Researcher: The site on this DUF4829 domain-containing protein from Halanaerobium mixes aromatic and aliphatic side chains with many charged ones. How does an 83-residue minibinder cover the greasy parts while satisfying their polar neighbours?

The target: MLNKNYKWKIFSLLVLTILIFSFTQSTEAGYFANPVEFGEYIYDNYAQENFKEVYDNFADELKIILSSDEYIEFQQDNFEKYELEYTDIEVTNPEEISYQEFKKEFPFLEDEGTFYTVEVSYLIKFRRLGSRERESDKLIYLREKDDHFELFWDPEPILDDLSPESVAEDNG

The starting binder: SSKELKAQLNILHPEAEAIDQKMIVVAKKIQAALDSEELEKYLAEYDALDAEHLKVMEPYFDAYELYMNGKHARLGKKKIRRR

This is the structural model for those sequences.
Amino acid sequence: MLNKNYKWKIFSLLVLTILIFSFTQSTEAGYFANPVEFGEYIYDNYAQENFKEVYDNFADELKIILSSDEYIEFQQDNFEKYELEYTDIEVTNPEEISYQEFKKEFPFLEDEGTFYTVEVSYLIKFRRLGSRERESDKLIYLREKDDHFELFWDPEPILDDLSPESVAEDNG
Amino acid sequence: SSKELKAQLNILHPEAEAIDQKMIVVAKKIQAALDSEELEKYLAEYDALDAEHLKVMEPYFDAYELYMNGKHARLGKKKIRRR
């Protein structure tokens, strides 16, 4: 019948499968066994300026209020303007925290999944300003749901730029 | 606020950069010094500039981390309580 089409159909199916697998691997960011591994992945990508990958792992609630383009442009601009360098990245001290504690930091949070903090430490440098480096750390806020992890991040630096009245009046 | 922190960064940035440029010049003089009097003079100048640079860079690092990380920043060099 169409013997030439049979080989082409099988070959096309194999190519499609490989493409789907490759595309899935580049877009699937939820295959982490614990919050420390996820945090390491995020900060490795952040330090390499892979900001789309960081954004793709944001919680859905955050993606509603902050677009991919806004996040990527913001981070690209800062890394380029200041010649930022993050090195010696370590992620430690995973802690499960309550929805109530997490919601204090992210009022738009929905009560779904399991909530964690991890500690991220690093050396930060501004190459335009000399050779000084500073050891710093922070807590990052993560949610595990449906067998994947999501990152929360404070969008204030971006949202504040869009508002003419950016001064918080006192609730701090 | 983020705008106030960004404004502070814009003020401190050229100050830090100018001091760094002076330190680069003095470092070259240190490398080229031919006797102990020149070397001692340039080392003293470098140390003075380094102290000035640090006074600008400390609030610069603080402002940047607050600007970038907001309320989740842990200011200072190293908070060791959890390592």

Modeller: It presents two helices, a loop and a short strand. All structures and binding effects here are inferred by computation, not observed.

Researcher: What does Met68Gln do in the binder's second helix?

Modeller: Predicted binding is unchanged. Methionine lies against the target's Phe74 and Asn78, whereas glutamine hydrogen-bonds to Tyr46, Gln75 and Asn78. Polar bonds apparently just compensate for lost packing, so the starting design remains the incumbent.

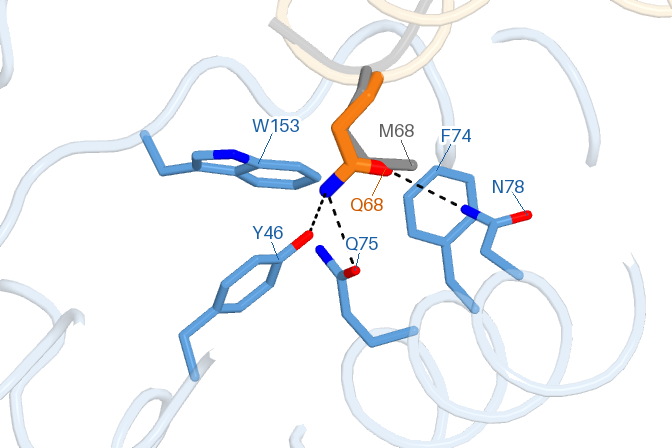
Met68Gln near target Tyr46, Phe74, Gln75 and Asn78, with the old side chain gray, the new orange and target residues blue. Dashes in these pictures mark polar contacts in a single prediction; the text counts only contacts that most of the models share.

Researcher: And Asn10Gln in the first helix, with Arg82His in the strand?

Modeller: The mutant is level by the score and is set aside. Position 10 has no steady partner either way. His82 reaches the target's Ser131 and Arg132, which arginine does not, while binder Arg74 leaves target Lys138.

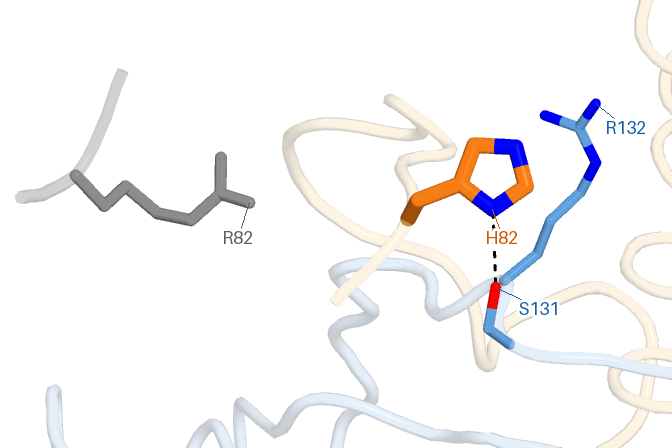
Arg82His beside target Ser131 and Arg132, with the old binder overlaid on the new pose.

Researcher: What about a larger ring in the second helix, Tyr64Trp?

Modeller: Predicted binding holds steady, so tyrosine stays. Both rings cover the target's Tyr82, Leu84, Ile124 and Phe126. Tryptophan also touches Asn78, but binder Arg74 loses a backbone bond to target Asp137. The extra bulk seems merely tolerated.

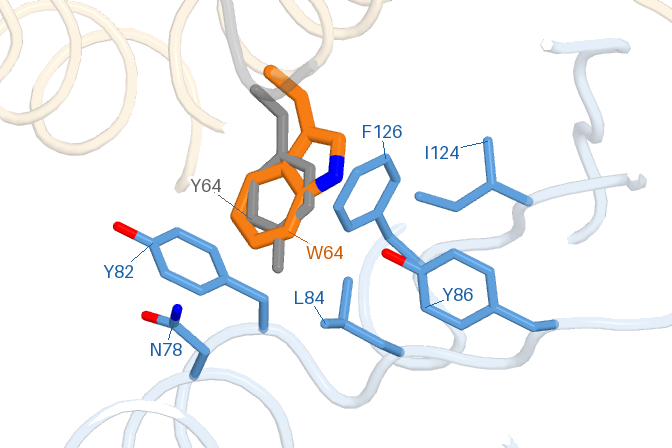
Tyr64Trp among target Asn78, Tyr82, Leu84, Ile124 and Phe126.

Researcher: How do His13Phe and Ala63Val, one in each helix, fare?

Modeller: Predicted binding is improved, making this the incumbent. Histidine touches the target's Tyr82 and Leu129; phenylalanine adds Lys81 and Arg128. A nonpolar ring plausibly suits those hydrophobic residues and the carbon stems of the basic ones. Binder Tyr60 also gains a hydrogen bond to target Tyr82. Position 63 has no steady target contact, but the pair's effects cannot be separated.

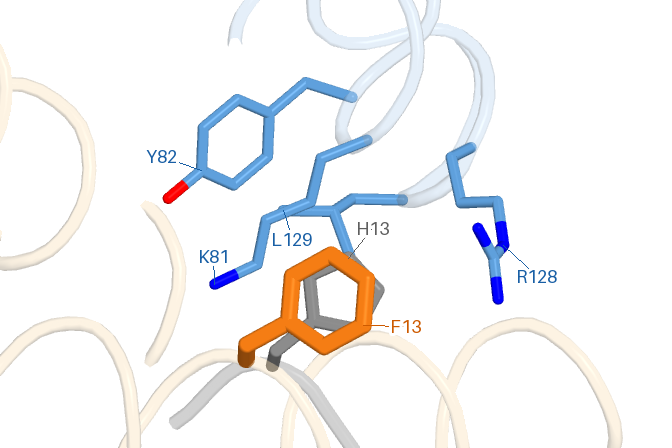
His13Phe against target Lys81, Tyr82, Arg128 and Leu129.

Researcher: Suppose Leu9Val in the first helix accompanies Arg74Lys in the loop?

Modeller: The pair is computed to be neutral and is dropped. Valine meets target Tyr82, which leucine only grazes. Lysine keeps arginine's backbone bond to target Asp137 and adds a salt bridge to Glu119. Losses elsewhere, including binder Phe13's contact with target Lys81, may offset this.

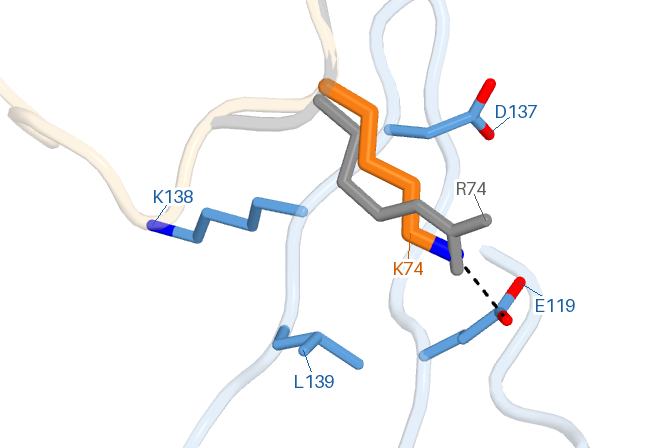
Arg74Lys near target Glu119, Asp137 and Leu139.

Researcher: What happens with Lys6Tyr in the first helix and Asn69Gln in the second?

Modeller: Predicted binding is much weaker, and the incumbent stands. Tyrosine gives up lysine's salt bridge to target Asp161 for a hydrogen bond to Lys81. Glutamine moves asparagine's hydrogen bond from target Lys138 to Tyr122. Losing charge complementarity is a plausible cause, though either substitution could be responsible.

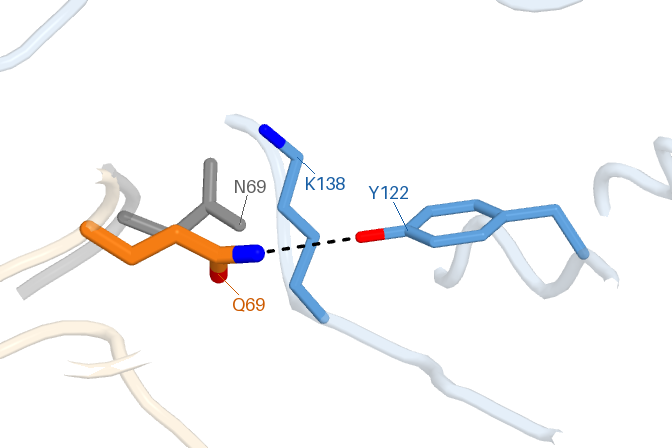
Asn69Gln with target Tyr122 and Lys138.

Researcher: Take Tyr67Ile in the second helix and Arg81His in the strand.

Modeller: That mutant is inferior by the score and is discarded. Tyrosine rests on the target's Phe74 and Pro157, while the shorter isoleucine scarcely reaches the proline. Histidine preserves the backbone pairing with target Glu133 and adds a bond to Glu135. Lost ring packing may outweigh that, although several polar contacts also shift.

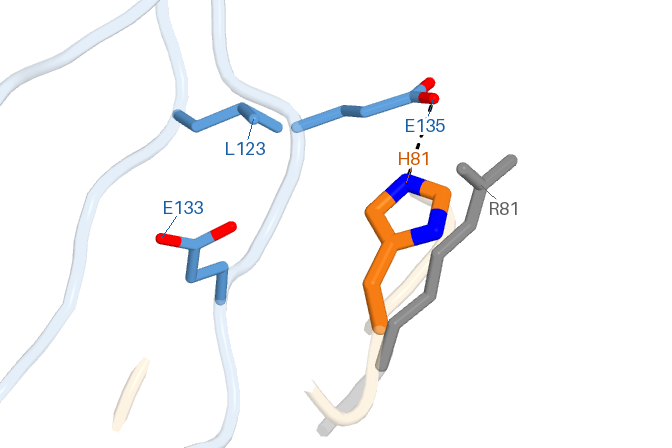
Arg81His beside target Leu123, Glu133 and Glu135.

Researcher: And the helical substitutions Phe13Val and Tyr64Ala?

Modeller: They are computed to be strongly unfavorable together, so both rings stay. Valine retains the target's Tyr82 and Leu129 but loses Lys81 and Arg128. Alanine retains only Phe126, surrendering tyrosine's packing and its hydrogen bond to Asn78. The hydrophobic patch is probably left poorly covered.

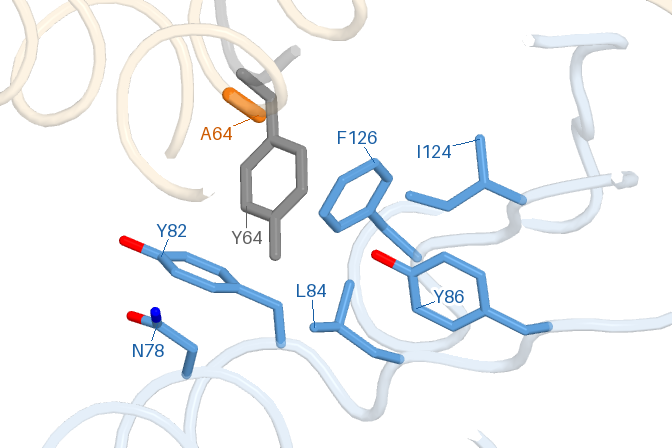
Tyr64Ala facing target Asn78, Tyr82, Leu84, Ile124 and Phe126.

Researcher: What follows from Leu9Arg with Glu65Gln, again one per helix?

Modeller: Predicted binding is greatly reduced, and neither is kept. Arginine hydrogen-bonds to target Tyr82, while glutamine swaps glutamate's bond to Tyr122 for one to the Asp137 backbone. Binder Asn10 and Phe13 both lose target Lys81. Added positive charge near the target's Lys81 or lost negative charge near its Arg134 could explain this.

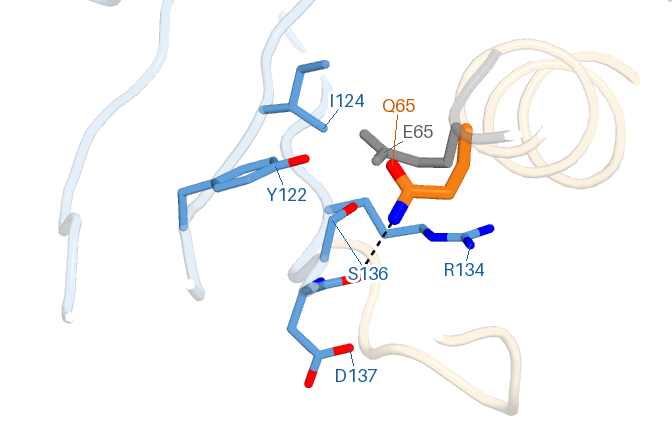
Glu65Gln near target Tyr122, Arg134 and Asp137.

Researcher: How about Met57Asn in the second helix with Lys78Arg in the loop?

Modeller: By the score it is far inferior, so the incumbent holds. Methionine spans the target's Leu129 and Arg132; the short, polar asparagine loses the leucine. At position 78, arginine shifts away from target Arg134 and forms a salt bridge with Asp137. Uncovering Leu129 looks the likelier cost, though it is not isolated.

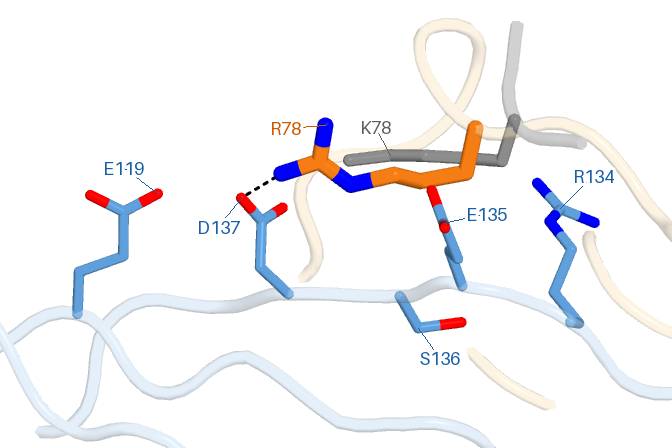
Lys78Arg alongside target Arg134, Glu135, Ser136 and Asp137.

Researcher: What does reversing the binder's C-terminal charge, Arg83Glu, do?

Modeller: Predicted binding barely moves, and arginine stays. Its salt bridge to target Glu133 gives way to a backbone bond with Ser131, suggesting that this end has alternative arrangements.

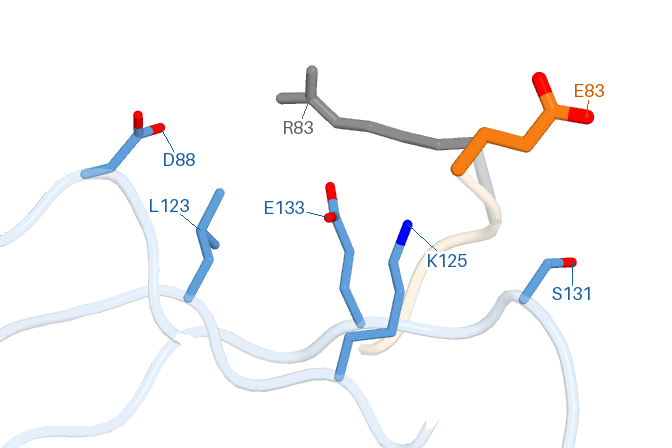
Arg83Glu near target Lys125, Ser131 and Glu133.

Researcher: And Asp20Asn in the first helix?

Modeller: It is computed to make little difference and is not adopted. Both residues lean on target Leu129, a contact that needs no charge.

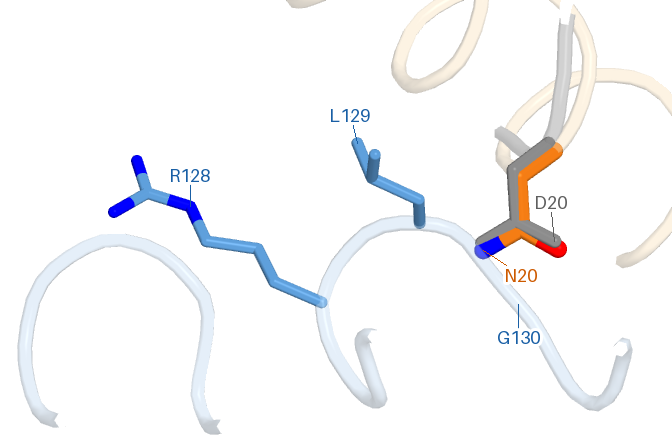
Asp20Asn beside target Arg128, Leu129 and Gly130.

Researcher: What of Asp62Glu in the second helix?

Modeller: Predicted binding is unchanged, so aspartate remains. Either acid forms the salt bridge with target Arg134, whose flexible side chain presumably accommodates both lengths.

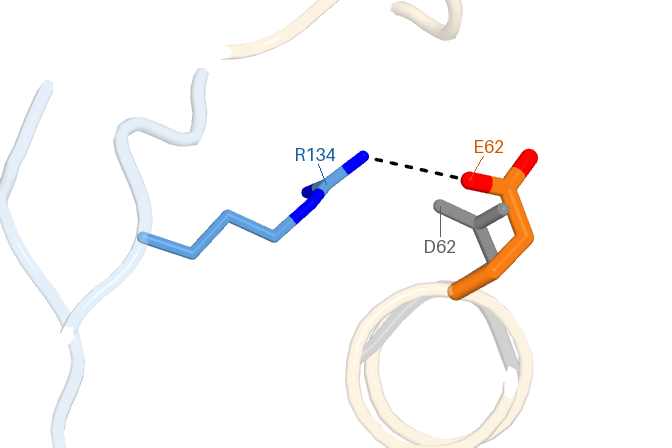
Asp62Glu opposite target Arg134.

Researcher: How does Ser1Gly at the binder's N-terminus compare?

Modeller: It ties with the incumbent by the score and is left out. Serine only brushes the target's Glu156 and Asp160, and glycine has no steady contact. Binder Ser2 loses its bond to Glu156, apparently at little cost.

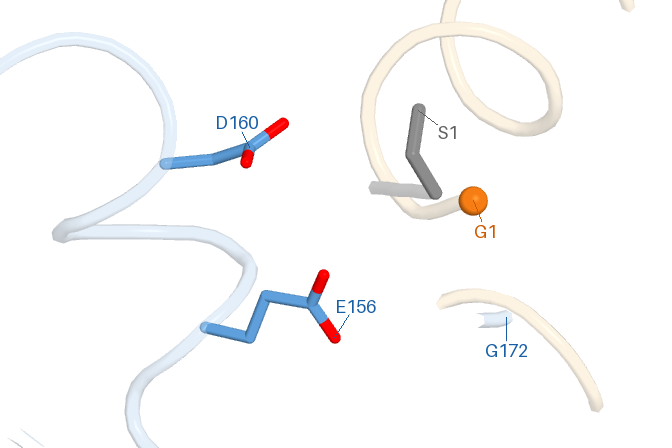
Ser1Gly near target Glu156 and Asp160.

Researcher: What about Tyr60Phe in the second helix?

Modeller: Predicted binding is stronger, and this mutant becomes the incumbent. The ring still sits against the target's Tyr82, Phe126 and Leu129, but the hydrogen bond to Tyr82 disappears. In such nonpolar surroundings, that bond may not repay the cost of stripping water from the hydroxyl.

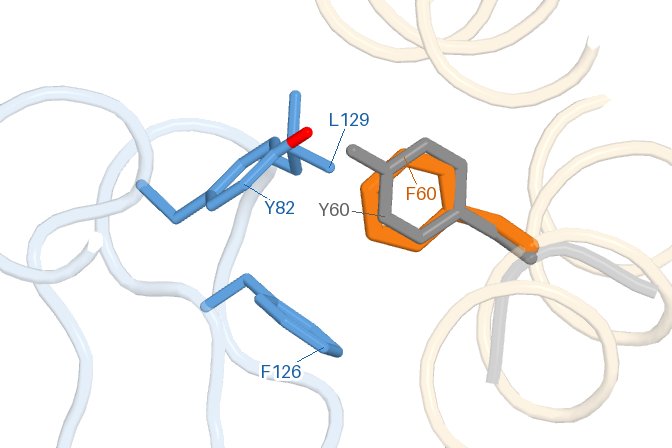
Tyr60Phe among target Tyr82, Phe126 and Leu129.

Researcher: And Phe60Tyr with Glu65Asp, in the same helix?

Modeller: The combination is computed to be unfavorable, so neither is retained. Tyrosine regains its bond to target Tyr82. Aspartate trades target Tyr122 for a salt bridge to Arg134 and a bond to Ser136. The returning hydroxyl could explain the decline by itself, leaving aspartate's effect uncertain.

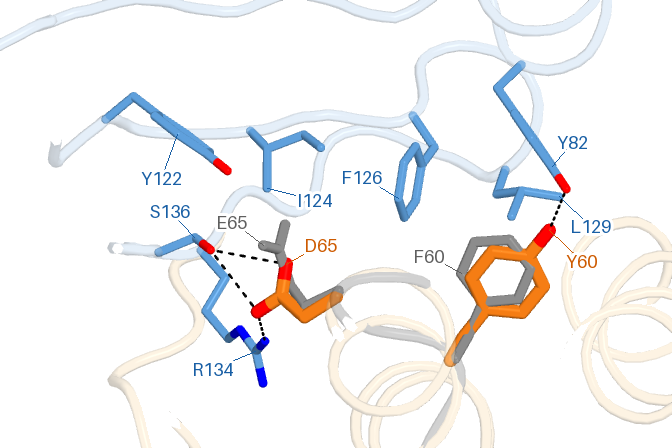
Phe60Tyr and Glu65Asp with target Tyr82, Tyr122, Phe126, Leu129, Arg134 and Ser136.

Researcher: Which design is best overall?

Modeller: The one carrying His13Phe, Ala63Val and Tyr60Phe, with predicted binding far stronger than at the start and a confidently modelled interface.

Its sequence: SSKELKAQLNILFPEAEAIDQKMIVVAKKIQAALDSEELEKYLAEYDALDAEHLKVMEPFFDVYELYMNGKHARLGKKKIRRR

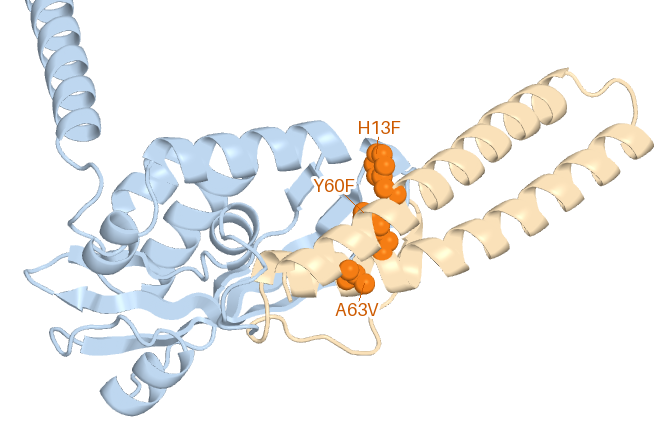
The final complex, target pale blue and binder pale orange, with side chains that differ from the start as orange spheres.

Researcher: So what does this target want from a binder?

Modeller: The predictions favor hydrophobic cover over its Tyr82, Leu84, Ile124, Phe126 and Leu129, supplied by binder Phe13, Met57, Phe60, Phe61 and a large aromatic at 64. Binder Tyr67 extends this to target Phe74 and Pro157. The clearest single preference is phenylalanine over tyrosine at 60.

Around that core, the favored design pairs binder Lys6 with target Asp161, Asp50 with Arg132 and an acid at 62 with Arg134. Its Glu65 bonds to target Tyr122, and its loop and strand make backbone bonds along the target's strand. Binder positions 1, 20, 68 and 83 tolerate the substitutions tried.

The predictions argue against shrinking the packing residues at 13, 57, 64 and 67, or removing the charges at 6 and 65, though all that evidence comes from paired substitutions. Extra polar bonds appear to be no substitute for well-fitted nonpolar contact.